The target is a DNA-binding MltR family transcriptional regulator from Rhodopseudomonas rhenobacensis, possibly a single domain of it: MSDTSDNPTLGAKRFFETFELWTKSHAGTAILSASILDRALRGAILAKMKPGLSKEKQERLFGGLKPLSEFAAKIDVAYALEVIDDDVYVKLMAIKNIRNRMAHEPKEYTFFSGDLFKHFQSFNFTGKAAKLQIFSEMVAYCLERIERGAVSANEQTT

The starting design is a 71-residue minibinder: SRRLSRRAARAIVRRARRDFRRAIRRSRDDDDDDDEEESEEVLKALARFLAALRTYQTGDREALLYALVYP

Modelled complex:
Amino acid sequence: MSDTSDNPTLGAKRFFETFELWTKSHAGTAILSASILDRALRGAILAKMKPGLSKEKQERLFGGLKPLSEFAAKIDVAYALEVIDDDVYVKLMAIKNIRNRMAHEPKEYTFFSGDLFKHFQSFNFTGKAAKLQIFSEMVAYCLERIERGAVSANEQTT
Amino acid sequence: SRRLSRRAARAIVRRARRDFRRAIRRSRDDDDDDDEEESEEVLKALARFLAALRTYQTGDREALLYALVYP
């Protein structure tokens, strides 16, 4: 019979299908993307902090209603710690503002909504591309830069 | 205990990004970026790309193995 892992992938399959559901809307895409970047920023900020912080100490910083619980706060602190530069800061702020508008009025907003134009301008994307592609490429770019900054921080502190 | 496969997870991210860019390229065959409807292929590729990024972040072993088997 089956004595190992016959259905361990069912949970993983549903995980991937959930992402398919979320990305059917621009709002779902923006919310999910911001969550990915938020987690990356937390890791990069921790890399600049004293080594060996306990999970309890981390929760006092990043937990709900704590000083670094918000996406915007993490962007500002990562910039102040020089994990990210001016270019990444501007792009992350634009992503945050797009996500915030969609989270508050998801039925009224797509990436084509006129008051999001300035945030897309902040991406400085060269060439012609669909808004979805521009947004997704900026998420990937910012994530790569955050991770690069975290590695440099680790090397410097020790 | 670990994310023994961060290299594999990064490779899955690279593959998913490549597939997403390919799907975008195929949907832009007429060189017009005003298309407001994304194709089903593009949306599935985007979902895979974002899921790969999350898998890389969490080190979820089951998700990693699934992505290796069902690219």

The site is mostly helical. It includes the target's hydrophobic Phe15, Phe16, Phe19, Ile36 and Leu132, polar Thr23, Thr29 and Ser136, and charged Arg39, Glu137 and Glu147. The binder lays its second helix across this surface, flanked by its first and third. All structures and binding outcomes here come from a model's predictions, not from measurement.

Each variant is made from the baseline, the best design so far. Mutated residues are always the binder's, and the residues they touch are the target's.

Q: The first variant has leucine in place of Arg17, glutamate in place of Ala47 and lysine in place of Tyr56. Arg17 grazes target Ala140, Ala47 sits against Phe19, Glu20 and Thr23, and Tyr56 leans on Glu147. Would this raise or lower predicted binding?

A: Lower it sharply, most likely. The model finds no convincing way to dock the variant. A glutamate crowded beside target Glu20 is a plausible cause, though any of the three mutations could contribute.

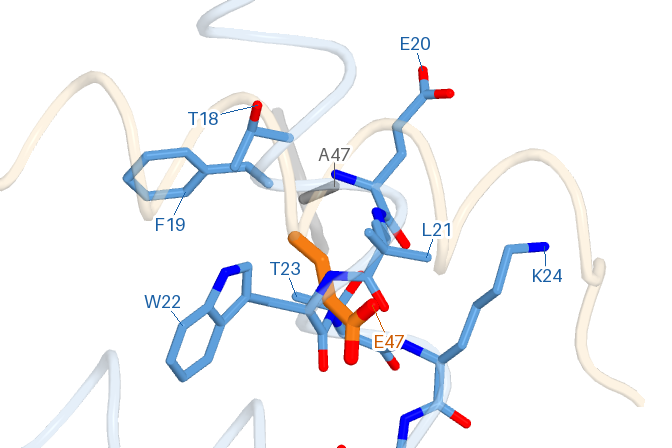
Glutamate in place of Ala47 near target Phe19, Glu20 and Thr23, overlaid on the baseline pose, with the old side chain gray, the new one orange and target residues blue. Each close-up shows one of several predicted models, with close polar atoms joined by dashes; the text follows the consensus of the predictions, so the two can differ.

Q: In the second helix, Ala51 nestles among target Phe15, Phe16 and Phe19. Is the binder improved by proline in place of Ala51?

A: It appears not; predicted binding is far worse, and no reliable pose emerges. Proline lacks the backbone NH needed for helical hydrogen bonding, so it probably distorts the helix where it meets this aromatic patch.

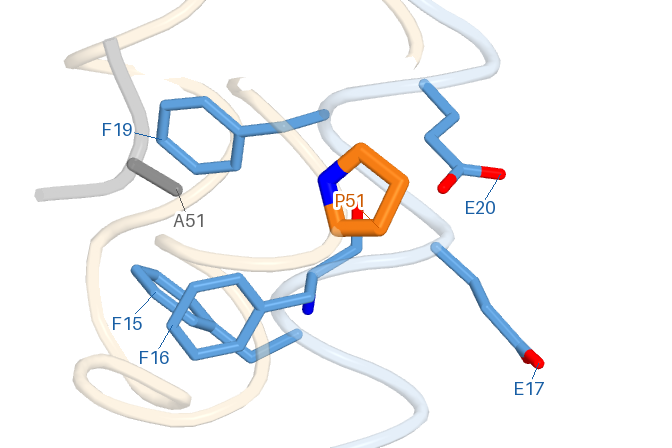
Proline in place of Ala51, overlaid on the baseline pose beside target Phe15, Phe16 and Phe19.

Q: Glu38, in the binder's loop, touches target Leu132. Arg54 lies along Phe15, Phe19 and Ile36 and hydrogen-bonds to Ser35, despite nearby Arg39. Gln57 contacts Ile36 and Arg39 and hydrogen-bonds to the Ile36 backbone. Do serine in place of Glu38, glutamine in place of Arg54 and tryptophan in place of Gln57 make a gain-of-binding variant?

A: No, the predicted loss is large, and the placement becomes uncertain. Giving up arginine's reach or adding tryptophan's bulk could each be responsible.

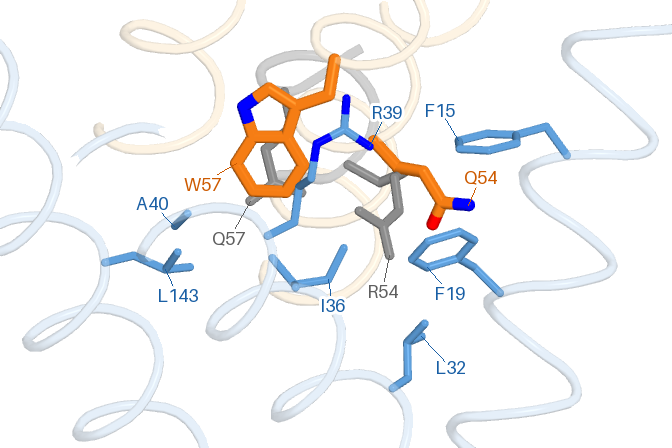
Tryptophan in place of Gln57 and glutamine in place of Arg54, with target Phe15, Phe19, Ile36 and Arg39.

Q: Ala47 faces target Phe19, Glu20 and Thr23. Would isoleucine in place of Ala47 be expected to raise or lower binding?

A: Lower it greatly. This mutation alone leaves the model without a credible complex. The helix probably runs too close to the target here to admit a branched side chain.

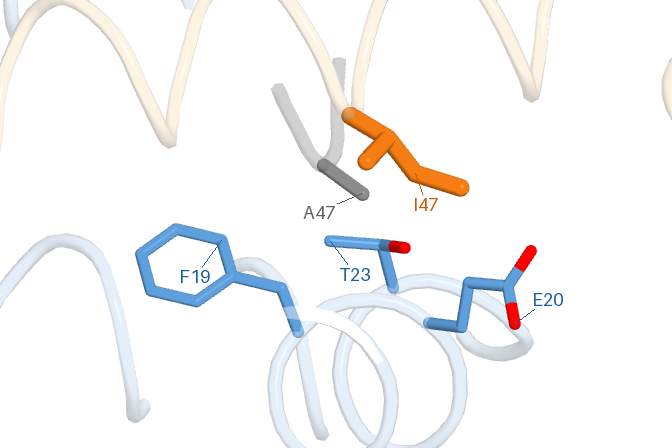
Isoleucine in place of Ala47, with target Phe19, Glu20 and Thr23.

Q: Glu38 touches target Leu132, Leu46 rests on Thr23, Thr29 and Leu132, and Phe49 covers Ala140. Is the binder improved by leucine in place of Glu38, arginine in place of Leu46 and histidine in place of Phe49?

A: It appears not; predicted binding falls steeply, with no dependable pose. Burying a long, charged arginine may be costly, but its effect cannot be separated from the others.

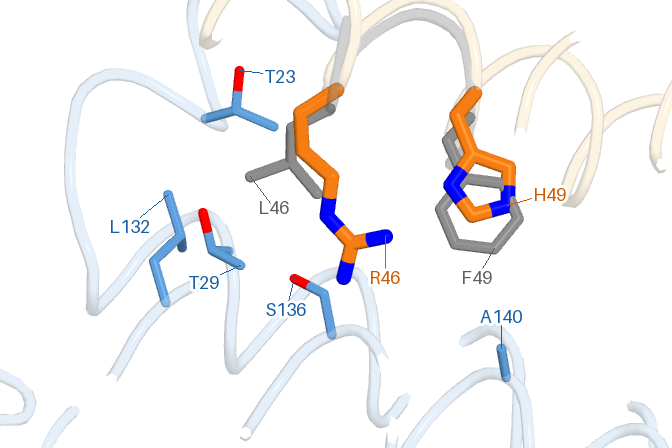
Arginine in place of Leu46 and histidine in place of Phe49, overlaid on the baseline pose near target Thr29, Leu132 and Ala140.

Q: Leu46 sits by target Thr23, Thr29 and Leu132, while in the third helix Glu62 touches Pro8 and Ala63 touches Phe15. Do tyrosine in place of Leu46, alanine in place of Glu62 and tyrosine in place of Ala63 yield a gain in binding?

A: No, they yield a large predicted loss. Tyr46 reaches target Thr29, Leu132 and Ser136 and hydrogen-bonds to Ser33, but the binder shifts. Positions 62 and 63 disengage, and the second helix loses contacts with Phe16, Phe19 and Glu20. The larger rings may force it out of position.

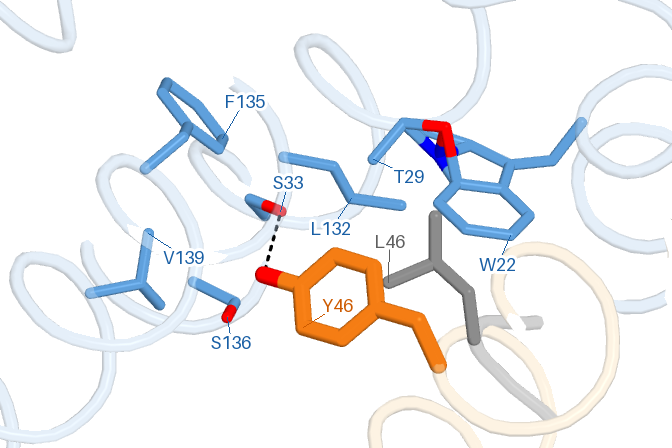
Tyrosine in place of Leu46, with target Thr29, Ser33, Leu132 and Ser136.

Q: Ala51 meets the three target phenylalanines, Gln57 meets Ile36 and Arg39, and Glu62 meets Pro8. Would phenylalanine in place of Ala51, glutamate in place of Gln57 and valine in place of Glu62 raise or lower predicted binding?

A: Lower it, most likely. Phe51 and Val62 keep the same partners, and Glu57 trades its hydrogen bond to Ile36 for a salt bridge with Arg39. Binder Arg54 loses its bond to target Ser35, and binder Ala63 leaves Phe15. Added bulk at 51 may disturb more than the salt bridge repays.

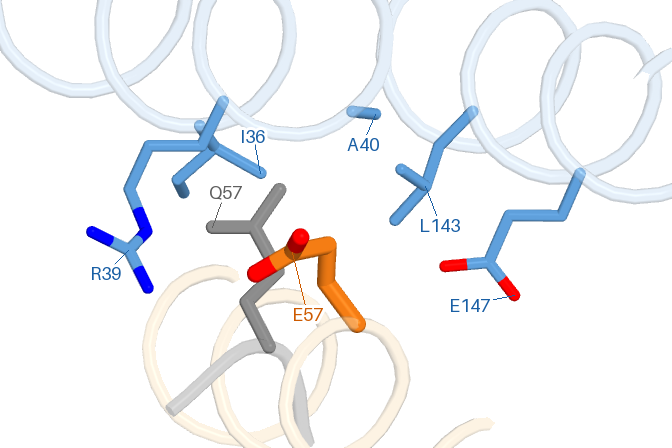
Glutamate in place of Gln57, with target Ile36, Arg39 and Ala40.

Q: The loop's Glu38 contacts target Leu132. Is the binder improved by isoleucine in place of Glu38?

A: It appears not; predicted binding worsens. Ile38 touches both His26 and Leu132, and binder Arg17 gains a salt bridge to target Glu137, but binder Arg28 loses its hydrogen bond to the target's Lys128 backbone. This loop position may be better served by glutamate's charge and flexibility.

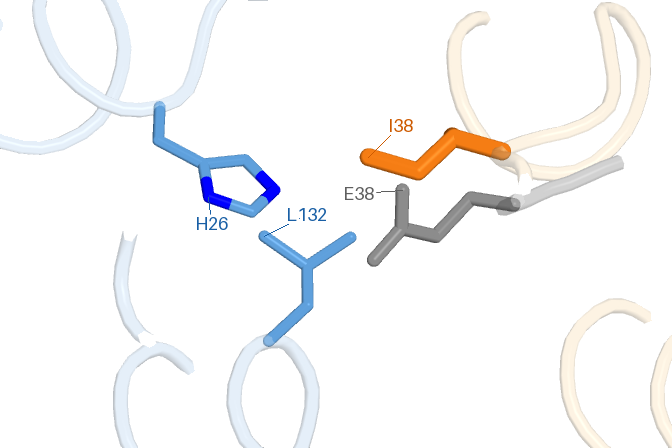
Isoleucine in place of Glu38, with target His26 and Leu132.

Q: Leu46 packs against target Thr23, Thr29 and Leu132. Should asparagine in place of Leu46 be considered a gain-of-binding mutation?

A: Yes, the predicted gain is large, and this variant becomes the baseline. Asn46 still touches Leu132 and now hydrogen-bonds to Thr29 and Ser136. A compact amide probably satisfies hydroxyl groups that leucine cannot. Binder Arg17 and Glu40 also gain salt bridges to target Glu137 and Lys24, respectively, while binder Leu50 loses some packing.

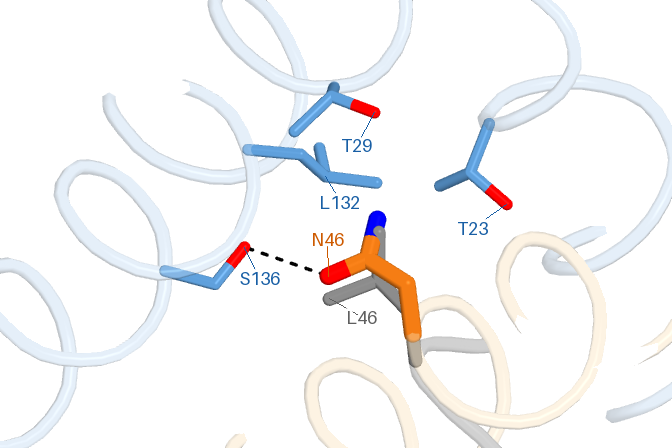
Asparagine in place of Leu46, with target Thr23, Thr29, Leu132 and Ser136.

Q: Leu50 now rests on target Phe19. Would isoleucine in place of Leu50 be expected to raise or lower binding?

A: Neither; it would likely leave binding about the same. Ile50 keeps Phe19 and adds Ser136, while binder Arg54 loses its bond to target Ser35. The two similarly sized side chains seem to serve equally well, and the baseline stays.

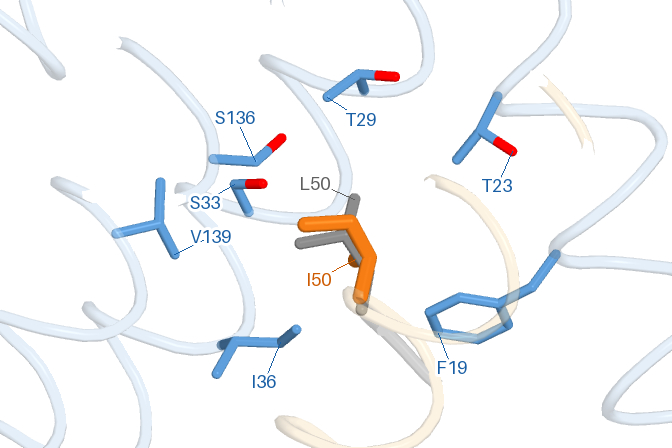
Isoleucine in place of Leu50, with target Phe19 and Ser136.

Q: In the first helix, Ile24 lies against target Gln133. Is the binder improved by methionine in place of Ile24?

A: It appears not; the prediction hardly changes. Met24 makes the same contact, suggesting that this spot has no strong preference between the two shapes.

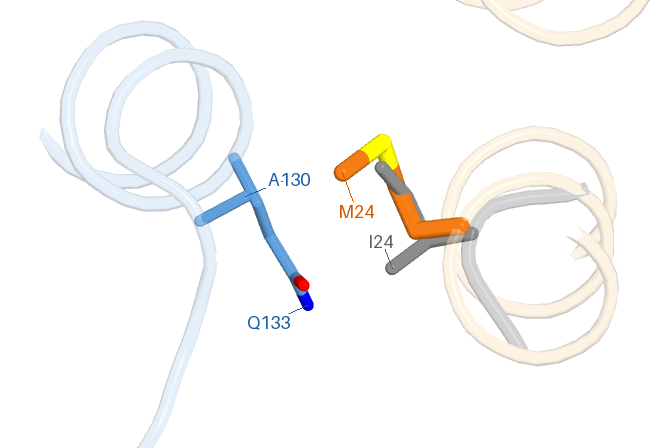
Methionine in place of Ile24, with target Ala130 and Gln133.

Q: Asp34, in the loop, only brushes target Phe112. Does glutamate in place of Asp34 make a gain-of-binding variant?

A: No, it is predicted to be neutral. Glu34 keeps the charge and the same faint contact, so the extra length seems to find nothing useful.

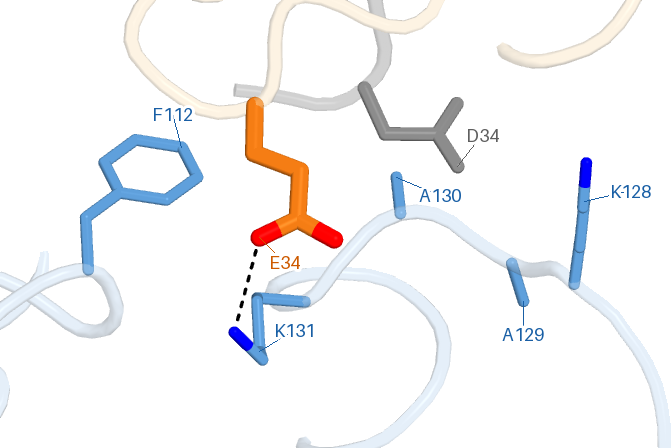
Glutamate in place of Asp34, with target Phe112 and Lys128.

Q: Arg17 now forms salt bridges with target Glu137 and Glu144. Would glutamine in place of Arg17 raise or lower predicted binding?

A: Neither, most likely. Gln17 hydrogen-bonds to Glu137, and the third helix adjusts slightly around target Pro8 and Thr9. Water may weaken these salt bridges enough for a neutral hydrogen bond to substitute.

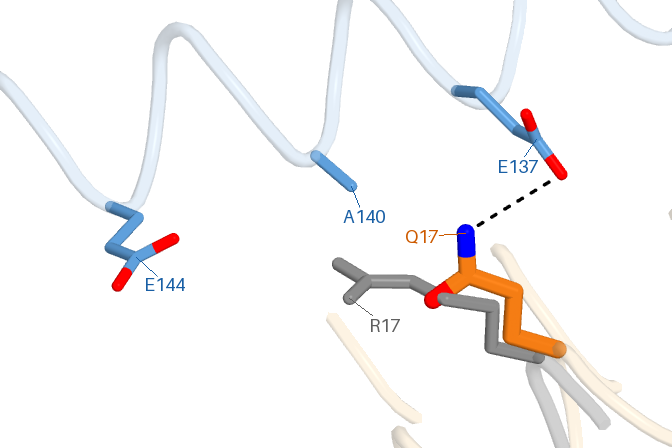
Glutamine in place of Arg17, with target Glu137, Ala140 and Glu144.

Q: Asp34 skims target Phe112, Ala47 contacts Phe19 and Glu20, and Arg61 has no regular partner. Is the binder improved by glutamate in place of Asp34, glycine in place of Ala47 and aspartate in place of Arg61?

A: It appears not; predicted binding stays level. Glu34 remains peripheral and Asp61 makes no lasting contact. The backbones of Gly47 and binder Leu43 form hydrogen bonds to target Thr23, which fits the idea that a small residue at 47 allows a close approach.

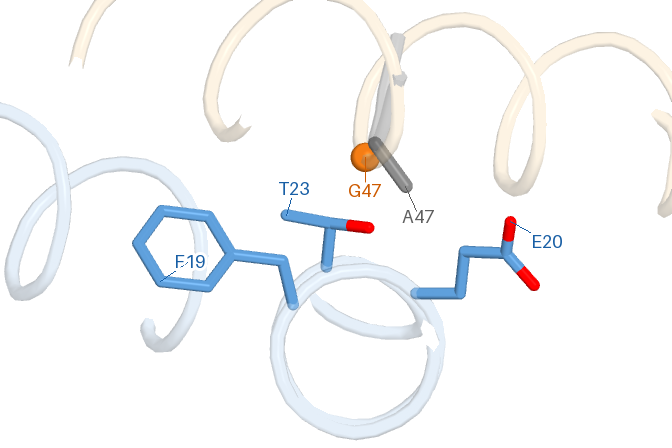
Glycine in place of Ala47, with target Phe19, Glu20 and Thr23.

Q: Arg6 pairs with target Glu147, Asp35 grazes Phe112, and Leu50 touches Phe19. Do leucine in place of Arg6, glutamate in place of Asp35 and phenylalanine in place of Leu50 yield a gain in binding?

A: No, the variant is predicted to lose binding. Leu6 gives up the salt bridge, and Glu35 stays marginal. Phe50 spreads onto target Thr29, Leu32, Ser33, Ser136 and Val139, but binder Asn46 loses its bond to Thr29, and salt bridges to target Glu137 and Lys24 vanish. The ring may crowd the asparagine, though losing Arg6 could also matter.

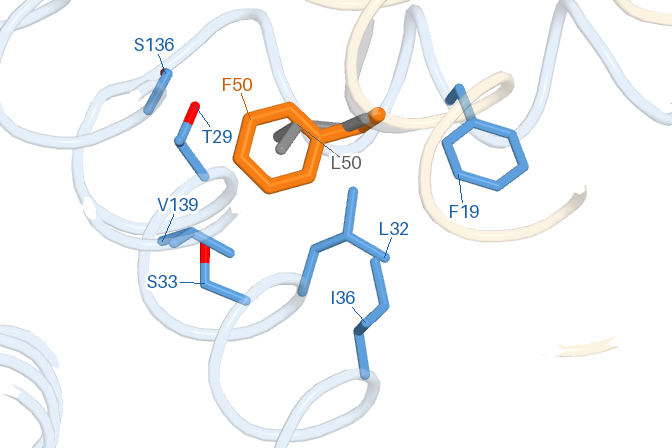
Phenylalanine in place of Leu50, with target Phe19, Thr29, Leu32 and Ser136.

Q: Asp34 is near target Phe112, Glu38 now hydrogen-bonds to His26 and touches Leu132, and Tyr66 covers Ala12, Lys13 and Phe16. Would glutamine in place of Asp34, tyrosine in place of Glu38 and valine in place of Tyr66 raise or lower predicted binding?

A: Lower it, most likely. Gln34 loses contact and Val66 keeps the same neighbors. Tyr38 reaches Phe112 and bonds to the Leu132 backbone instead of His26. Binder Asn46 again loses its bond to target Thr29, which may contribute to the decline.

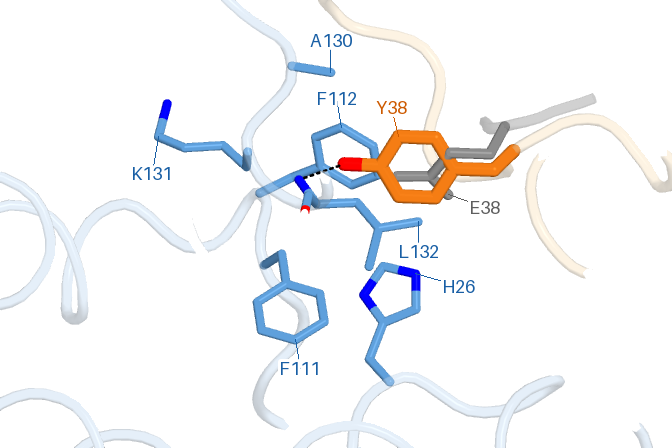
Tyrosine in place of Glu38, with target His26, Phe112 and Leu132.

Q: In the second helix, Lys44 lies against target Glu20. Is the binder improved by tryptophan in place of Lys44?

A: It appears not; predicted binding is much worse. Trp44 touches Glu20 and Phe16, but binder Arg48 and Ala51 lose Phe16, and binder Ala47 loses Glu20. The large ring probably displaces these contacts, and it removes a positive charge beside an acidic residue.

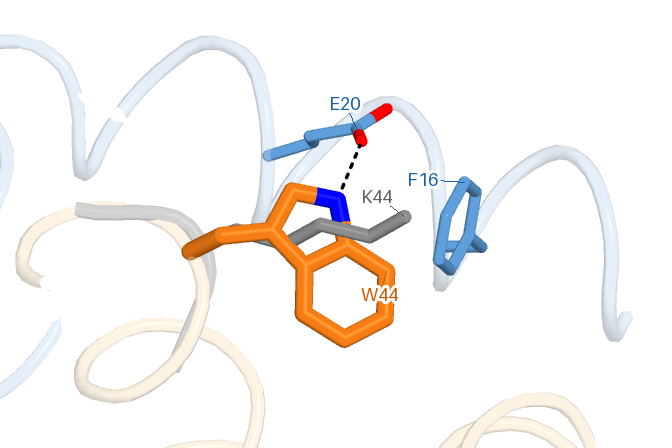
Tryptophan in place of Lys44, with target Phe16 and Glu20.

Q: Asp34 brushes target Phe112, Thr55 lightly touches Phe15 and Phe16, and Gln57 contacts Ile36 and Arg39, hydrogen-bonding to the Ile36 backbone. Do glutamate in place of Asp34, alanine in place of Thr55 and valine in place of Gln57 make a gain-of-binding variant?

A: Yes, it gains predicted binding and becomes the baseline. Glu34 and Ala55 make only faint contact, while Val57 packs against Arg39, Ala40 and Leu143. Binder Leu53 reaches target Ile36, and binder Arg10 and Tyr56 bond to target Glu147. Glu34 is neutral alone, so the gain probably comes from 55, 57 or both, perhaps through snugger hydrophobic packing.

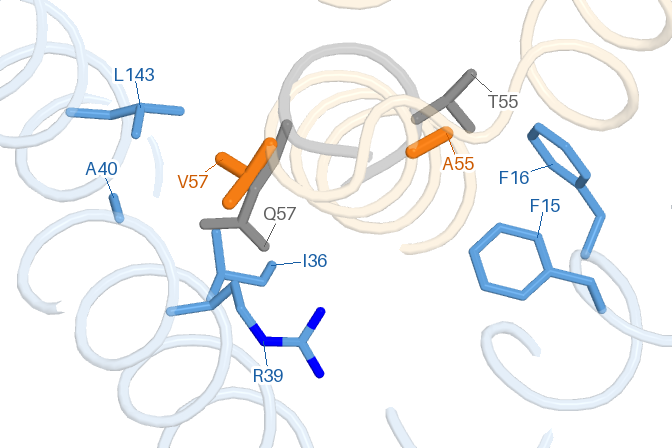
Valine in place of Gln57 and alanine in place of Thr55, with target Phe15, Arg39, Ala40 and Leu143.

That variant is the best overall, with a confidently modelled interface and far better predicted binding than the start. It carries Glu34, Asn46, Ala55 and Val57: SRRLSRRAARAIVRRARRDFRRAIRRSRDDDDDEDEEESEEVLKANARFLAALRAYVTGDREALLYALVYP

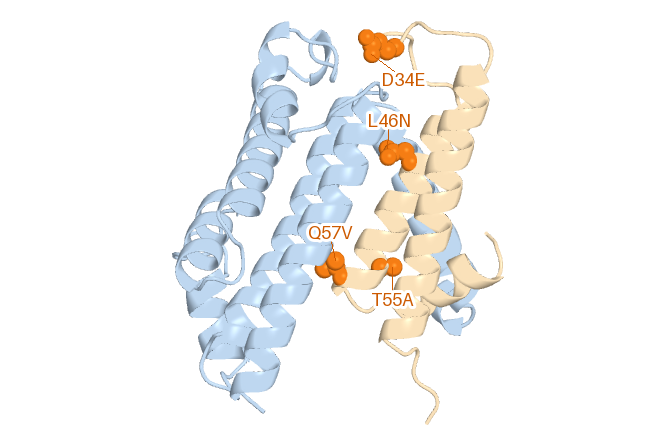
The final complex, with the target pale blue, the binder pale orange and side chains that differ from the start as orange spheres.

Against this target, the predictions favor a closely seated second helix. Its clearest asset is asparagine at binder position 46, bonding to target Thr29 and Ser136. Position 47 suits alanine or glycine, 50 suits leucine or isoleucine, and alanine at 51 fits among the target's phenylalanines. Valine at 57, tested together with alanine at 55, suits the patch by target Ala40 and Leu143. Binder Phe49, Leu53, Arg54 and Tyr66 supply further packing, though none is tested alone.

Around this core, the predictions favor keeping binder Glu38 by target His26 and binder Lys44 by target Glu20. Arginines in the first helix complement the target's acidic edge, while positions 17, 24 and 34 tolerate modest changes. The things to avoid are proline at 51, bulk at 44 or 47, and probably large side chains at 46, 50 and 51, where a residue's new contacts can come at its neighbors' expense.